# Mutations in an antibody Fv modelled against a DUF3240 family protein

The target was a DUF3240 family protein from Noviherbaspirillum.

Target sequence: MTAPCDCLLTLVVPASIEDALLEHLAAHPEWADSLMVSHQDGMGKGAHLVTAMEKVRGRARMALVTMPMQAQQVDVLLASVRHQFPTPALSWWTVPLTAYGRSG

Starting Fv, numbered sequentially along each chain: VH: EVQLVQSGAEVKKPGASVKVSCKASGYNSTYYNMHWVRQAPGQGLEWMGRINLYDGKANYAQKFQGRVTMTRDTSISTAYMELSRLRSDDTAVYYCARGYLDYWGQGTLVTVSS VL: QSVLTQPPSVSEAPRQRVTISCSGSSSNIGRDGVHWYQQLPGKAPKLLIYYNEYRKAGVSDRFSGSKSGTSASLAISGLQSEDEADYYCAALDSRLGIEVFGGGTKLTVL

Here is the predicted structure of the unmutated complex.
Amino acid sequence: MTAPCDCLLTLVVPASIEDALLEHLAAHPEWADSLMVSHQDGMGKGAHLVTAMEKVRGRARMALVTMPMQAQQVDVLLASVRHQFPTPALSWWTVPLTAYGRSG
Amino acid sequence: EVQLVQSGAEVKKPGASVKVSCKASGYNSTYYNMHWVRQAPGQGLEWMGRINLYDGKANYAQKFQGRVTMTRDTSISTAYMELSRLRSDDTAVYYCARGYLDYWGQGTLVTVSS
Amino acid sequence: QSVLTQPPSVSEAPRQRVTISCSGSSSNIGRDGVHWYQQLPGKAPKLLIYYNEYRKAGVSDRFSGSKSGTSASLAISGLQSEDEADYYCAALDSRLGIEVFGGGTKLTVL
């Protein structure tokens, strides 16, 4: 029996590593068994500009992966991502959840 | 299934070089680190370095700096470790391992003898 | 000379419980956690426990891991002769930017 989720973790990574990141997270359902993906253009310190077009525009295509989690497992998940993937463009935040549930 | 398959055993003379390959399959290896770890007979595990397969940047253990070169060929999902100026105490099994060392190759025995 | 410290050997009777210790520092075990590997003779290391306590899929629940501060333990309950192997702890050392290993512990089931 797992404790209920009490936070929402969002990871922000370059779109180029999205598929590898999702594969990694899918292999670790013990930390997060569901997630949502969205895409945005990133600017500033969080963007890692790679292509010539990105460097000209000053914007990078980013993947945002959002997961309900137990707060106590966030640090180990983040450690695993940094250890697995050598990207300098990882940023993240958490939001506390007052409630979490699923239908079914 | 994640698999790391290494090149076969090698016998070398002192002063030579050896290049070991590690072919990755069952996952997209381009975005992962690949580590090289060796084990001399009857000894423990010794980290040699890692290479970022995406950009080719490597970081080496200080002990091997200047003798080891790690490279990759992303078109065939393969990492390489080359060790030069071999001596008898380089006799070991050489392993590749990905990421947080969750999967390992089968090992490559390199024997250095005259 | 290993960065992480393990006893060189441990032994215990069949069906009993044994623990293997691993001592590190705040820049490795204390920050990034510890992994445990089983190495059977002539084989590559096999991941048993990752990030202190999580069991790799397919690994028996007789294996468990824990961490306290800069020290960690691997516990094996219900010992079987098949558990005879060398066991290594490992961690990322974030200050040095390297992977560090314990010296290995030979487990004998008497």

All structures and outcomes described here were predicted computationally, and none was measured.

## 1. VH 31, 98, 99 and 100

The first mutant changed VH tyrosine 31 to glutamate, arginine 98 to phenylalanine, glycine 99 to serine and tyrosine 100 to phenylalanine. It ranked far lower than its parent, the starting design, and could not be placed reliably. In the parent, Tyr31 of CDR-H1 covered target Ser16, Ile17 and Ala20. In CDR-H3, Arg98 and Gly99 grazed the target, while Tyr100 lay against target His24, His28, His83 and Gln84. Phenylalanine lacks the hydroxyl for Tyr100's hydrogen bond to His28, but any of the mutations could have contributed.

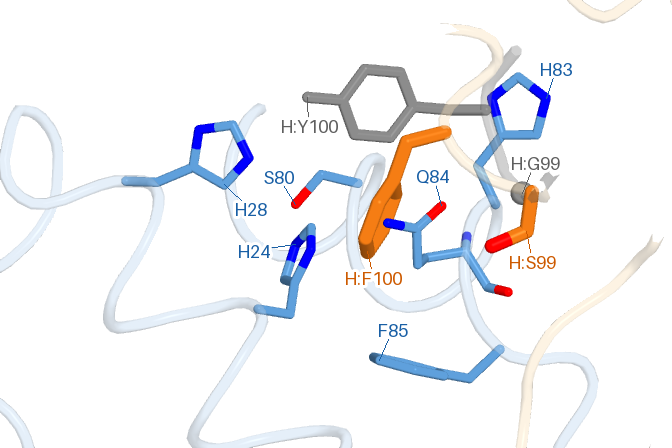
VH tyrosine 100 to phenylalanine and glycine 99 to serine, overlaid on the parent's pose near target His28, His83 and Gln84, with old side chains gray, new ones orange and target residues blue. The close-ups each come from a single predicted structure, whose polar contacts are dashed; a bond that most other predictions lack is treated as absent in the text.

## 2. VH 31 and 33

With VH tyrosine 31 to valine and asparagine 33 to valine, both in CDR-H1, the design ranked higher and became the parent. Val31 gave up tyrosine's hydrogen bond to the target Ser16 backbone and rested against target Ile17 and Phe85. Val33 kept the contact with target Pro86, whose backbone now accepted a hydrogen bond from VH Asn52. The valines plausibly suited this nonpolar patch, although their effects were not separated.

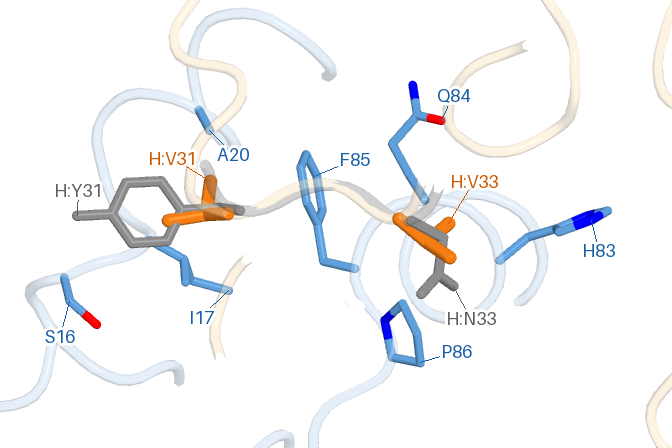
VH tyrosine 31 and asparagine 33 to valine, near target Ile17, Phe85 and Pro86.

## 3. VH 31 and VL 92

VH valine 31 to tyrosine, combined with VL leucine 92 to phenylalanine, ranked far lower and gave no dependable complex. Leu92 in CDR-L3 had touched target His83. Since the starting design accommodated Tyr31, suspicion fell on Phe92 or the combination, but the contacts offered no explanation.

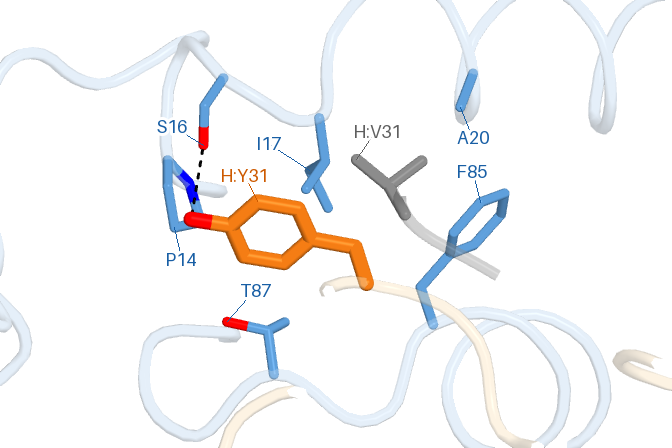
VH valine 31 to tyrosine, near target Ser16, Ile17, Ala20 and Phe85.

## 4. VH 100 and VL 51

Changing VH tyrosine 100 to asparagine and VL tyrosine 51 to threonine produced a far lower rank, with the placement uncertain. In the parent, Tyr51 of CDR-L2 spanned target Trp31, Val76, Ala79 and Ser80 and hydrogen-bonded to His83. Replacing both rings with small polar groups probably removed much of the buried surface.

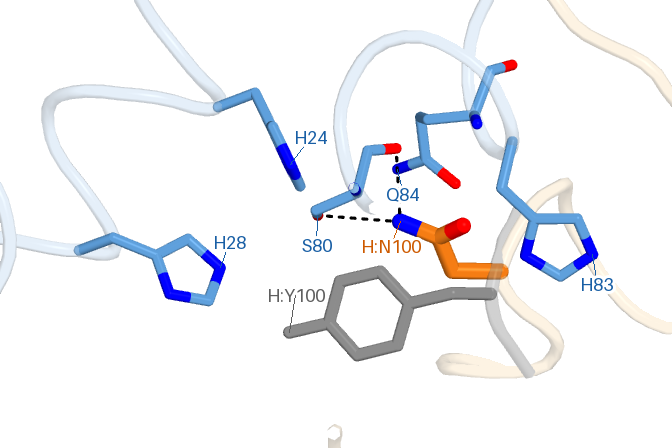
VH tyrosine 100 to asparagine, near target His24, His28 and Gln84.

## 5. VH 102 and VL 51

The mutant carrying VH aspartate 102 to threonine and VL tyrosine 51 to tryptophan ranked far lower. No reliable arrangement emerged. Asp102 in CDR-H3 had only brushed target Gln84. Tryptophan is larger than tyrosine and lacks its hydroxyl, so it may have fitted poorly between target Trp31 and His83, though an effect of Thr102 on the loop remained possible.

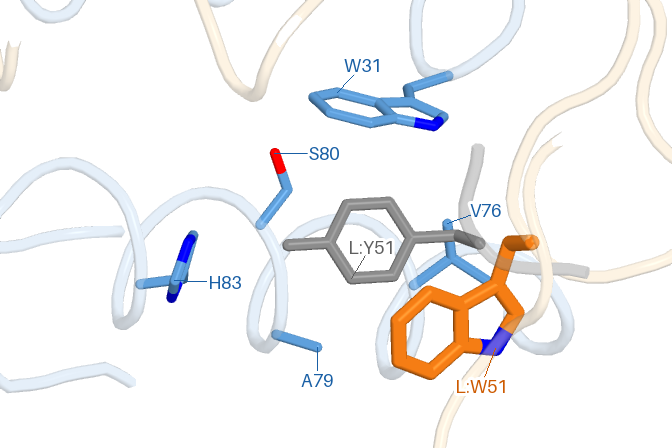
VL tyrosine 51 to tryptophan, near target Trp31, Val76 and His83.

## 6. VH 33 and VL 31

VH valine 33 to alanine and VL arginine 31 to serine left the rank about level, and the parent was retained. Alanine still reached target Pro86, while VH Asn52 traded its hydrogen bond there for simple contact. VL position 31, in CDR-L1, engaged the target with neither residue. A methyl group thus seemed sufficient beside Pro86.

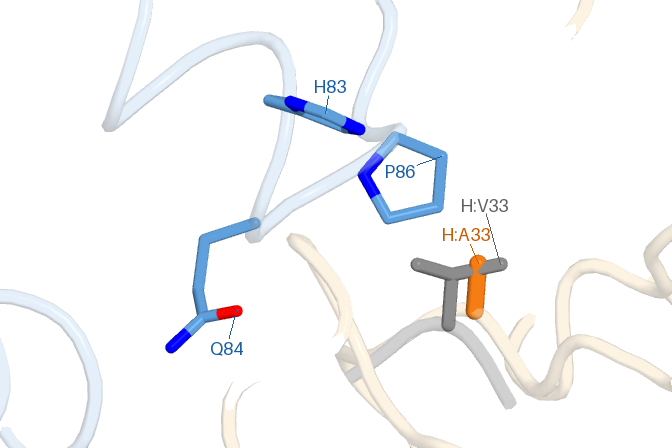
VH valine 33 to alanine, near target Gln84 and Pro86.

## 7. VH 32 and 100

Pairing VH tyrosine 32 to lysine with VH tyrosine 100 to phenylalanine ranked far lower and left the docking unresolved. Tyr32 in CDR-H1 had lain against target Ala20, Gln84 and Phe85, a largely nonpolar surface likely to suit a ring better than a charge. The hydroxyl of Tyr100 was removed too, so neither mutation could be singled out.

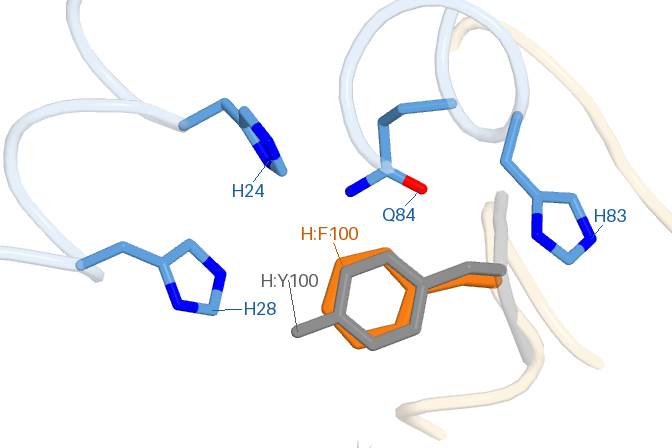
VH tyrosine 100 to phenylalanine, overlaid on the parent's pose near target His24, His28 and Gln84.

## 8. VH 31, 33 and 52

A mutant with VH valine 31 to tyrosine, valine 33 to glutamine and asparagine 52 to aspartate ranked alongside the parent and was not carried forward. Tyr31 regained its original contacts, Gln33 hydrogen-bonded to the target His83 backbone, and Asp52 in CDR-H2 bonded to target Thr87 instead of Pro86. VH Tyr32 lost target Ala20. This edge apparently accepted polar alternatives without net benefit.

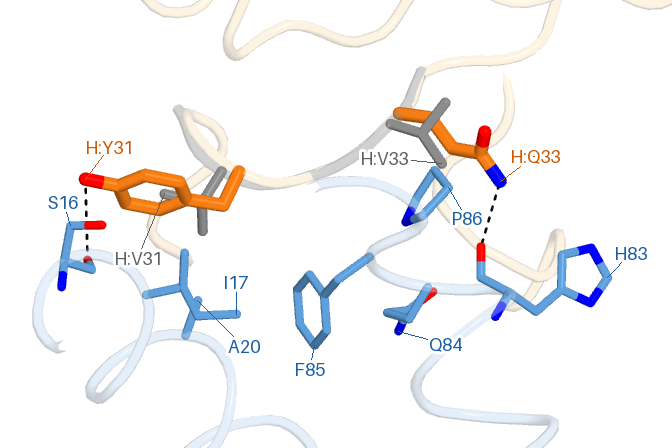
VH valine 31 to tyrosine and valine 33 to glutamine, near target Ser16, Ile17, His83 and Pro86.

## 9. VL 31 and 56

After VL arginine 31 to glycine and lysine 56 to arginine, the design ranked higher and replaced the parent. Neither position, in CDR-L1 and CDR-L2 respectively, held a consistent target contact before or after. Neighbouring VL Asp32, however, now reached target Ala79. Glycine may have let the loop settle closer, but that remained an inference.

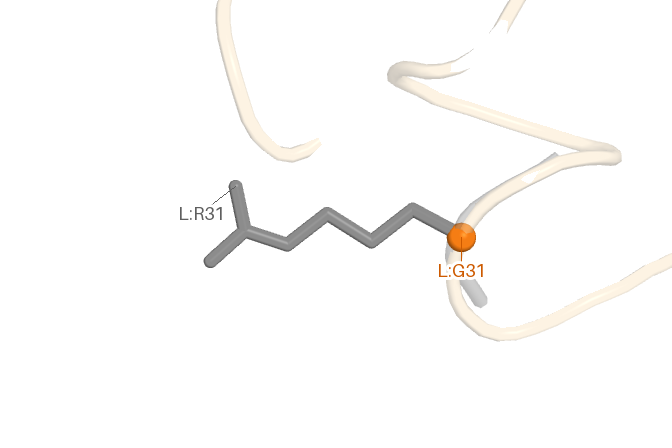
VL arginine 31 to glycine, with no target residue near enough to draw.

## 10. VH 28 and 30, VL 94

VH asparagine 28 to lysine, VH threonine 30 to serine and VL serine 94 to arginine together ranked higher, giving a new parent. None of the old residues had engaged the target steadily. In CDR-H1, Lys28 now skimmed target Ser16 and Glu23, perhaps attracted by the glutamate, while Ser30 stayed clear. Arg94 in CDR-L3 approached the similarly charged target Arg82, and VL Tyr54 lost target Val76. These contacts did not readily explain the gain.

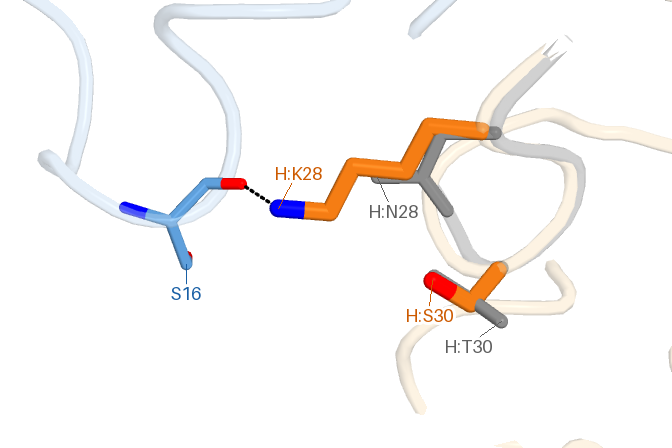
VH asparagine 28 to lysine and threonine 30 to serine, near target Ser16.

## 11. VH 31, 98 and 100, VL 32

This mutant combined VH valine 31 to isoleucine, arginine 98 to glycine and tyrosine 100 to aspartate with VL aspartate 32 to leucine. It ranked far lower, with no trustworthy pose. Aspartate could hardly replace the ring against target His24 and His28. The other mutations altered residues beside target Ile17, Gln84 and Ala79, however, so the cause was not isolated.

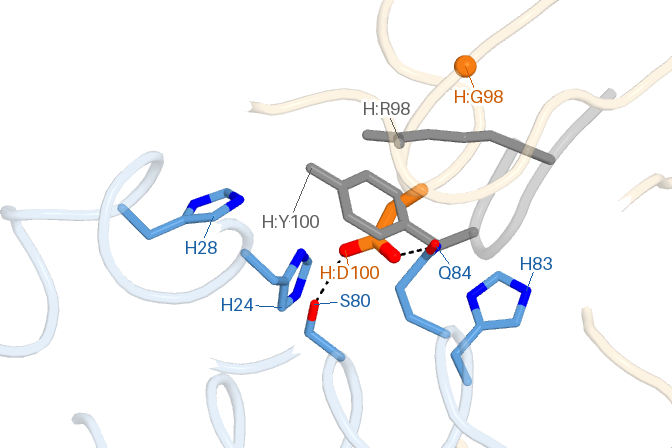
VH tyrosine 100 to aspartate and arginine 98 to glycine, near target His24, His28 and Gln84.

## 12. VH 31 and 98, VL 54 and 94

VH valine 31 to tyrosine and arginine 98 to asparagine, with VL tyrosine 54 to valine and arginine 94 to tyrosine, ranked far lower. The complex was not modelled with confidence. Removing the charge near target Arg82 did not compensate for the other changes. Valine probably could not reach target Glu30 and Trp31 as Tyr54 had from CDR-L2, and losing Arg98 may have disturbed CDR-H3.

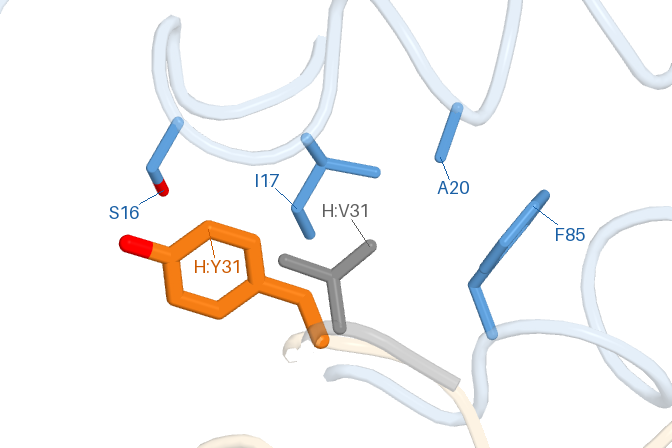
VH valine 31 to tyrosine, overlaid on the parent's pose near target Ser16, Ile17 and Phe85.

## 13. VL 34, 92 and 95

The rank was essentially unchanged by VL valine 34 to proline, leucine 92 to tyrosine and arginine 95 to serine, so the parent stood. Tyr92 met target His83 more lightly than leucine had, and VL Tyr54 recovered target Val76. Positions 34 in CDR-L1 and 95 in CDR-L3 remained outside the interface. Tolerance of tyrosine suggested that ring size alone did not explain mutant 3.

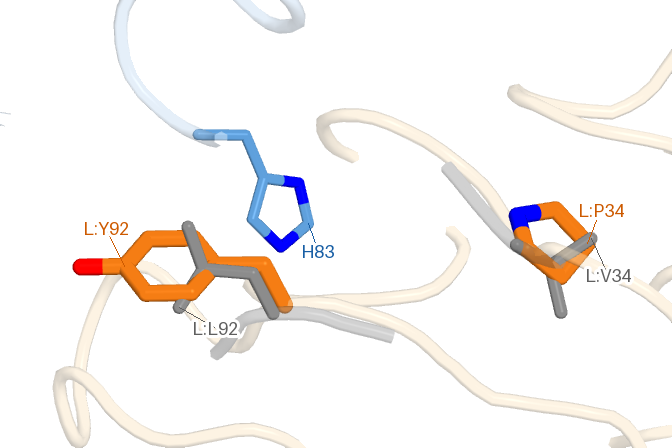
VL leucine 92 to tyrosine and valine 34 to proline, with target His83.

## 14. VH 102 and VL 51

With VH aspartate 102 to phenylalanine and VL tyrosine 51 to arginine, the mutant ranked far lower and lacked a credible placement. A flexible, charged side chain was probably a poor match for target Trp31, Val76 and Ala79. As in mutant 5, though, Asp102 was also lost.

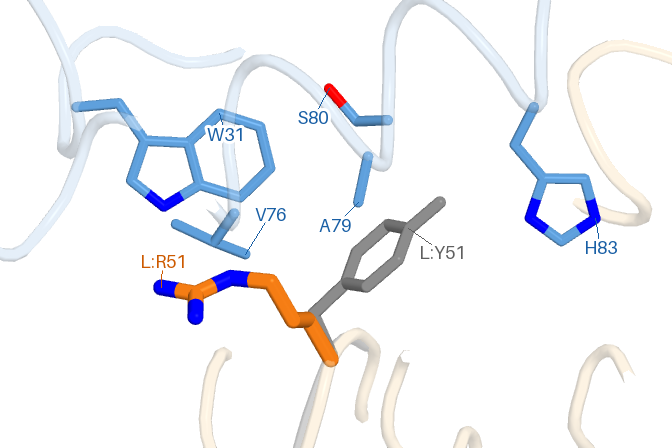
VL tyrosine 51 to arginine, overlaid on the parent's pose near target Trp31, Val76 and Ala79.

## 15. VH 53, VL 92, 97 and 99

VH leucine 53 to alanine accompanied VL leucine 92 to tyrosine, glycine 97 to aspartate and glutamate 99 to threonine. The combination ranked higher and became the parent. Ala53 in CDR-H2 and Asp97 in CDR-L3, like their predecessors, made no lasting target contact. Tyr92 rested against target His83, while Thr99 gave up glutamate's hydrogen bond to it. VL Asp32 now hydrogen-bonded to His83 and formed a salt bridge with target Arg82, and VH Lys28 gained target Ala20.

In exchange, VH Tyr32 lost Ala20, VH Tyr100 lost His83, and VL Tyr50 lost its bond to target His28. The new Asp32 interactions may have outweighed these losses, but no single mutation could be credited.

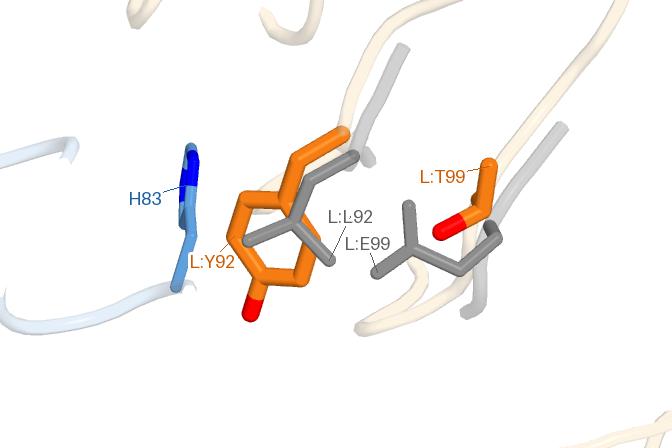
VL leucine 92 to tyrosine and glutamate 99 to threonine, with target His83.

## 16. VH 52 and 99, VL 51

VH asparagine 52 to leucine, VH glycine 99 to tyrosine and VL tyrosine 51 to phenylalanine ranked far lower. The Fv adopted a different pose. Leu52 touched target Pro86 without asparagine's hydrogen bond, and Phe51 lost both the bond to target His83 and contact with Trp31. Tyr99 reached target His24, His28, Ser80 and Gln84. VH Val31 moved toward target Glu23 and His24, and both it and VH Tyr32 left Phe85. The bulk added at position 99 may have displaced the Fv despite making new contacts.

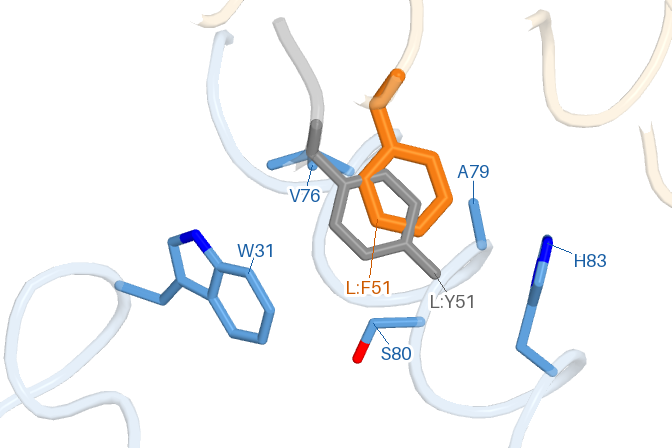
VL tyrosine 51 to phenylalanine, near target Trp31, Val76 and His83.

## 17. VH 100 and VL 56

Changing VH tyrosine 100 to glutamate and VL arginine 56 to lysine ranked lower. Glu100 kept the backbone hydrogen bond to target Gln84 and added a bond to Ser80, but lost His24 and His28. VL Tyr50 regained its bond to His28, whereas VL Tyr51 lost its bond to His83. Position 56 stayed off the target, making the missing ring the likelier cause.

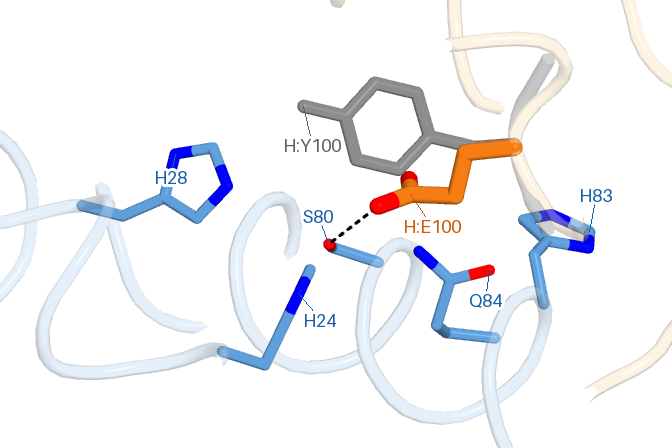
VH tyrosine 100 to glutamate, near target His24, His28, Ser80 and Gln84.

## The final design and what the target favored

Mutant 15, which retained the mutations of mutants 2, 9 and 10, was the best overall. It ranked far higher than the starting design, with a confidently predicted interface.

Final Fv: VH: EVQLVQSGAEVKKPGASVKVSCKASGYKSSVYVMHWVRQAPGQGLEWMGRINAYDGKANYAQKFQGRVTMTRDTSISTAYMELSRLRSDDTAVYYCARGYLDYWGQGTLVTVSS VL: QSVLTQPPSVSEAPRQRVTISCSGSSSNIGGDGVHWYQQLPGKAPKLLIYYNEYRRAGVSDRFSGSKSGTSASLAISGLQSEDEADYYCAAYDRRLDITVFGGGTKLTVL

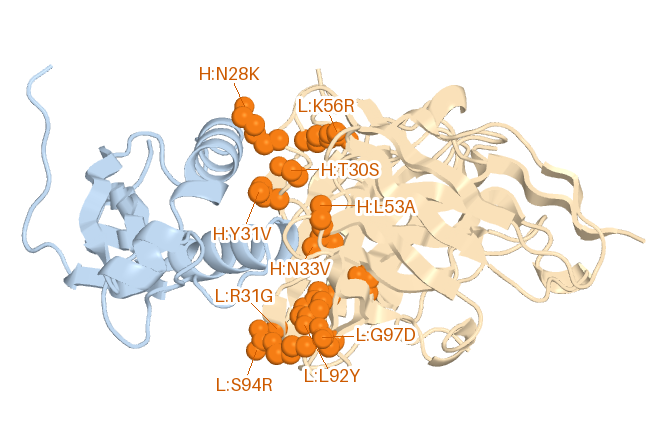
The final complex, with the target pale blue, the Fv pale orange and side chains differing from the start as orange spheres.

The predictions favored a core of tyrosines, which offer both flat surfaces and hydrogen bonds. VH Tyr100 met target His24, His28 and Gln84, and VH Tyr32 met Gln84 and Phe85. VL Tyr51 spanned target Trp31 to His83, flanked by framework Tyr50 and by Tyr54, which bonded to target Glu30 and Gln73 respectively.

Around this core, the higher-ranked models had compact nonpolar residues at VH 31 and 33 beside target Phe85 and Pro86, although alternatives were tolerated. The final model also placed VH Asn52 at the Pro86 backbone, VH Tyr54 at target Ser16 and Ile17, and VH Lys28 at target Asp19 and Ala20. VL Asp32 supplied a negative charge at target Arg82 and His83, and either leucine or tyrosine served at VL 92.

The predictions disfavored every mutant that replaced VH Tyr32 or Tyr100, or VL Tyr51 or Tyr54, even with another aromatic residue. The same held for mutants altering VH Arg98, Gly99 or Asp102. Because these mutations always came with others, the results favored preserving the tyrosine core and CDR-H3 as a unit while varying the periphery.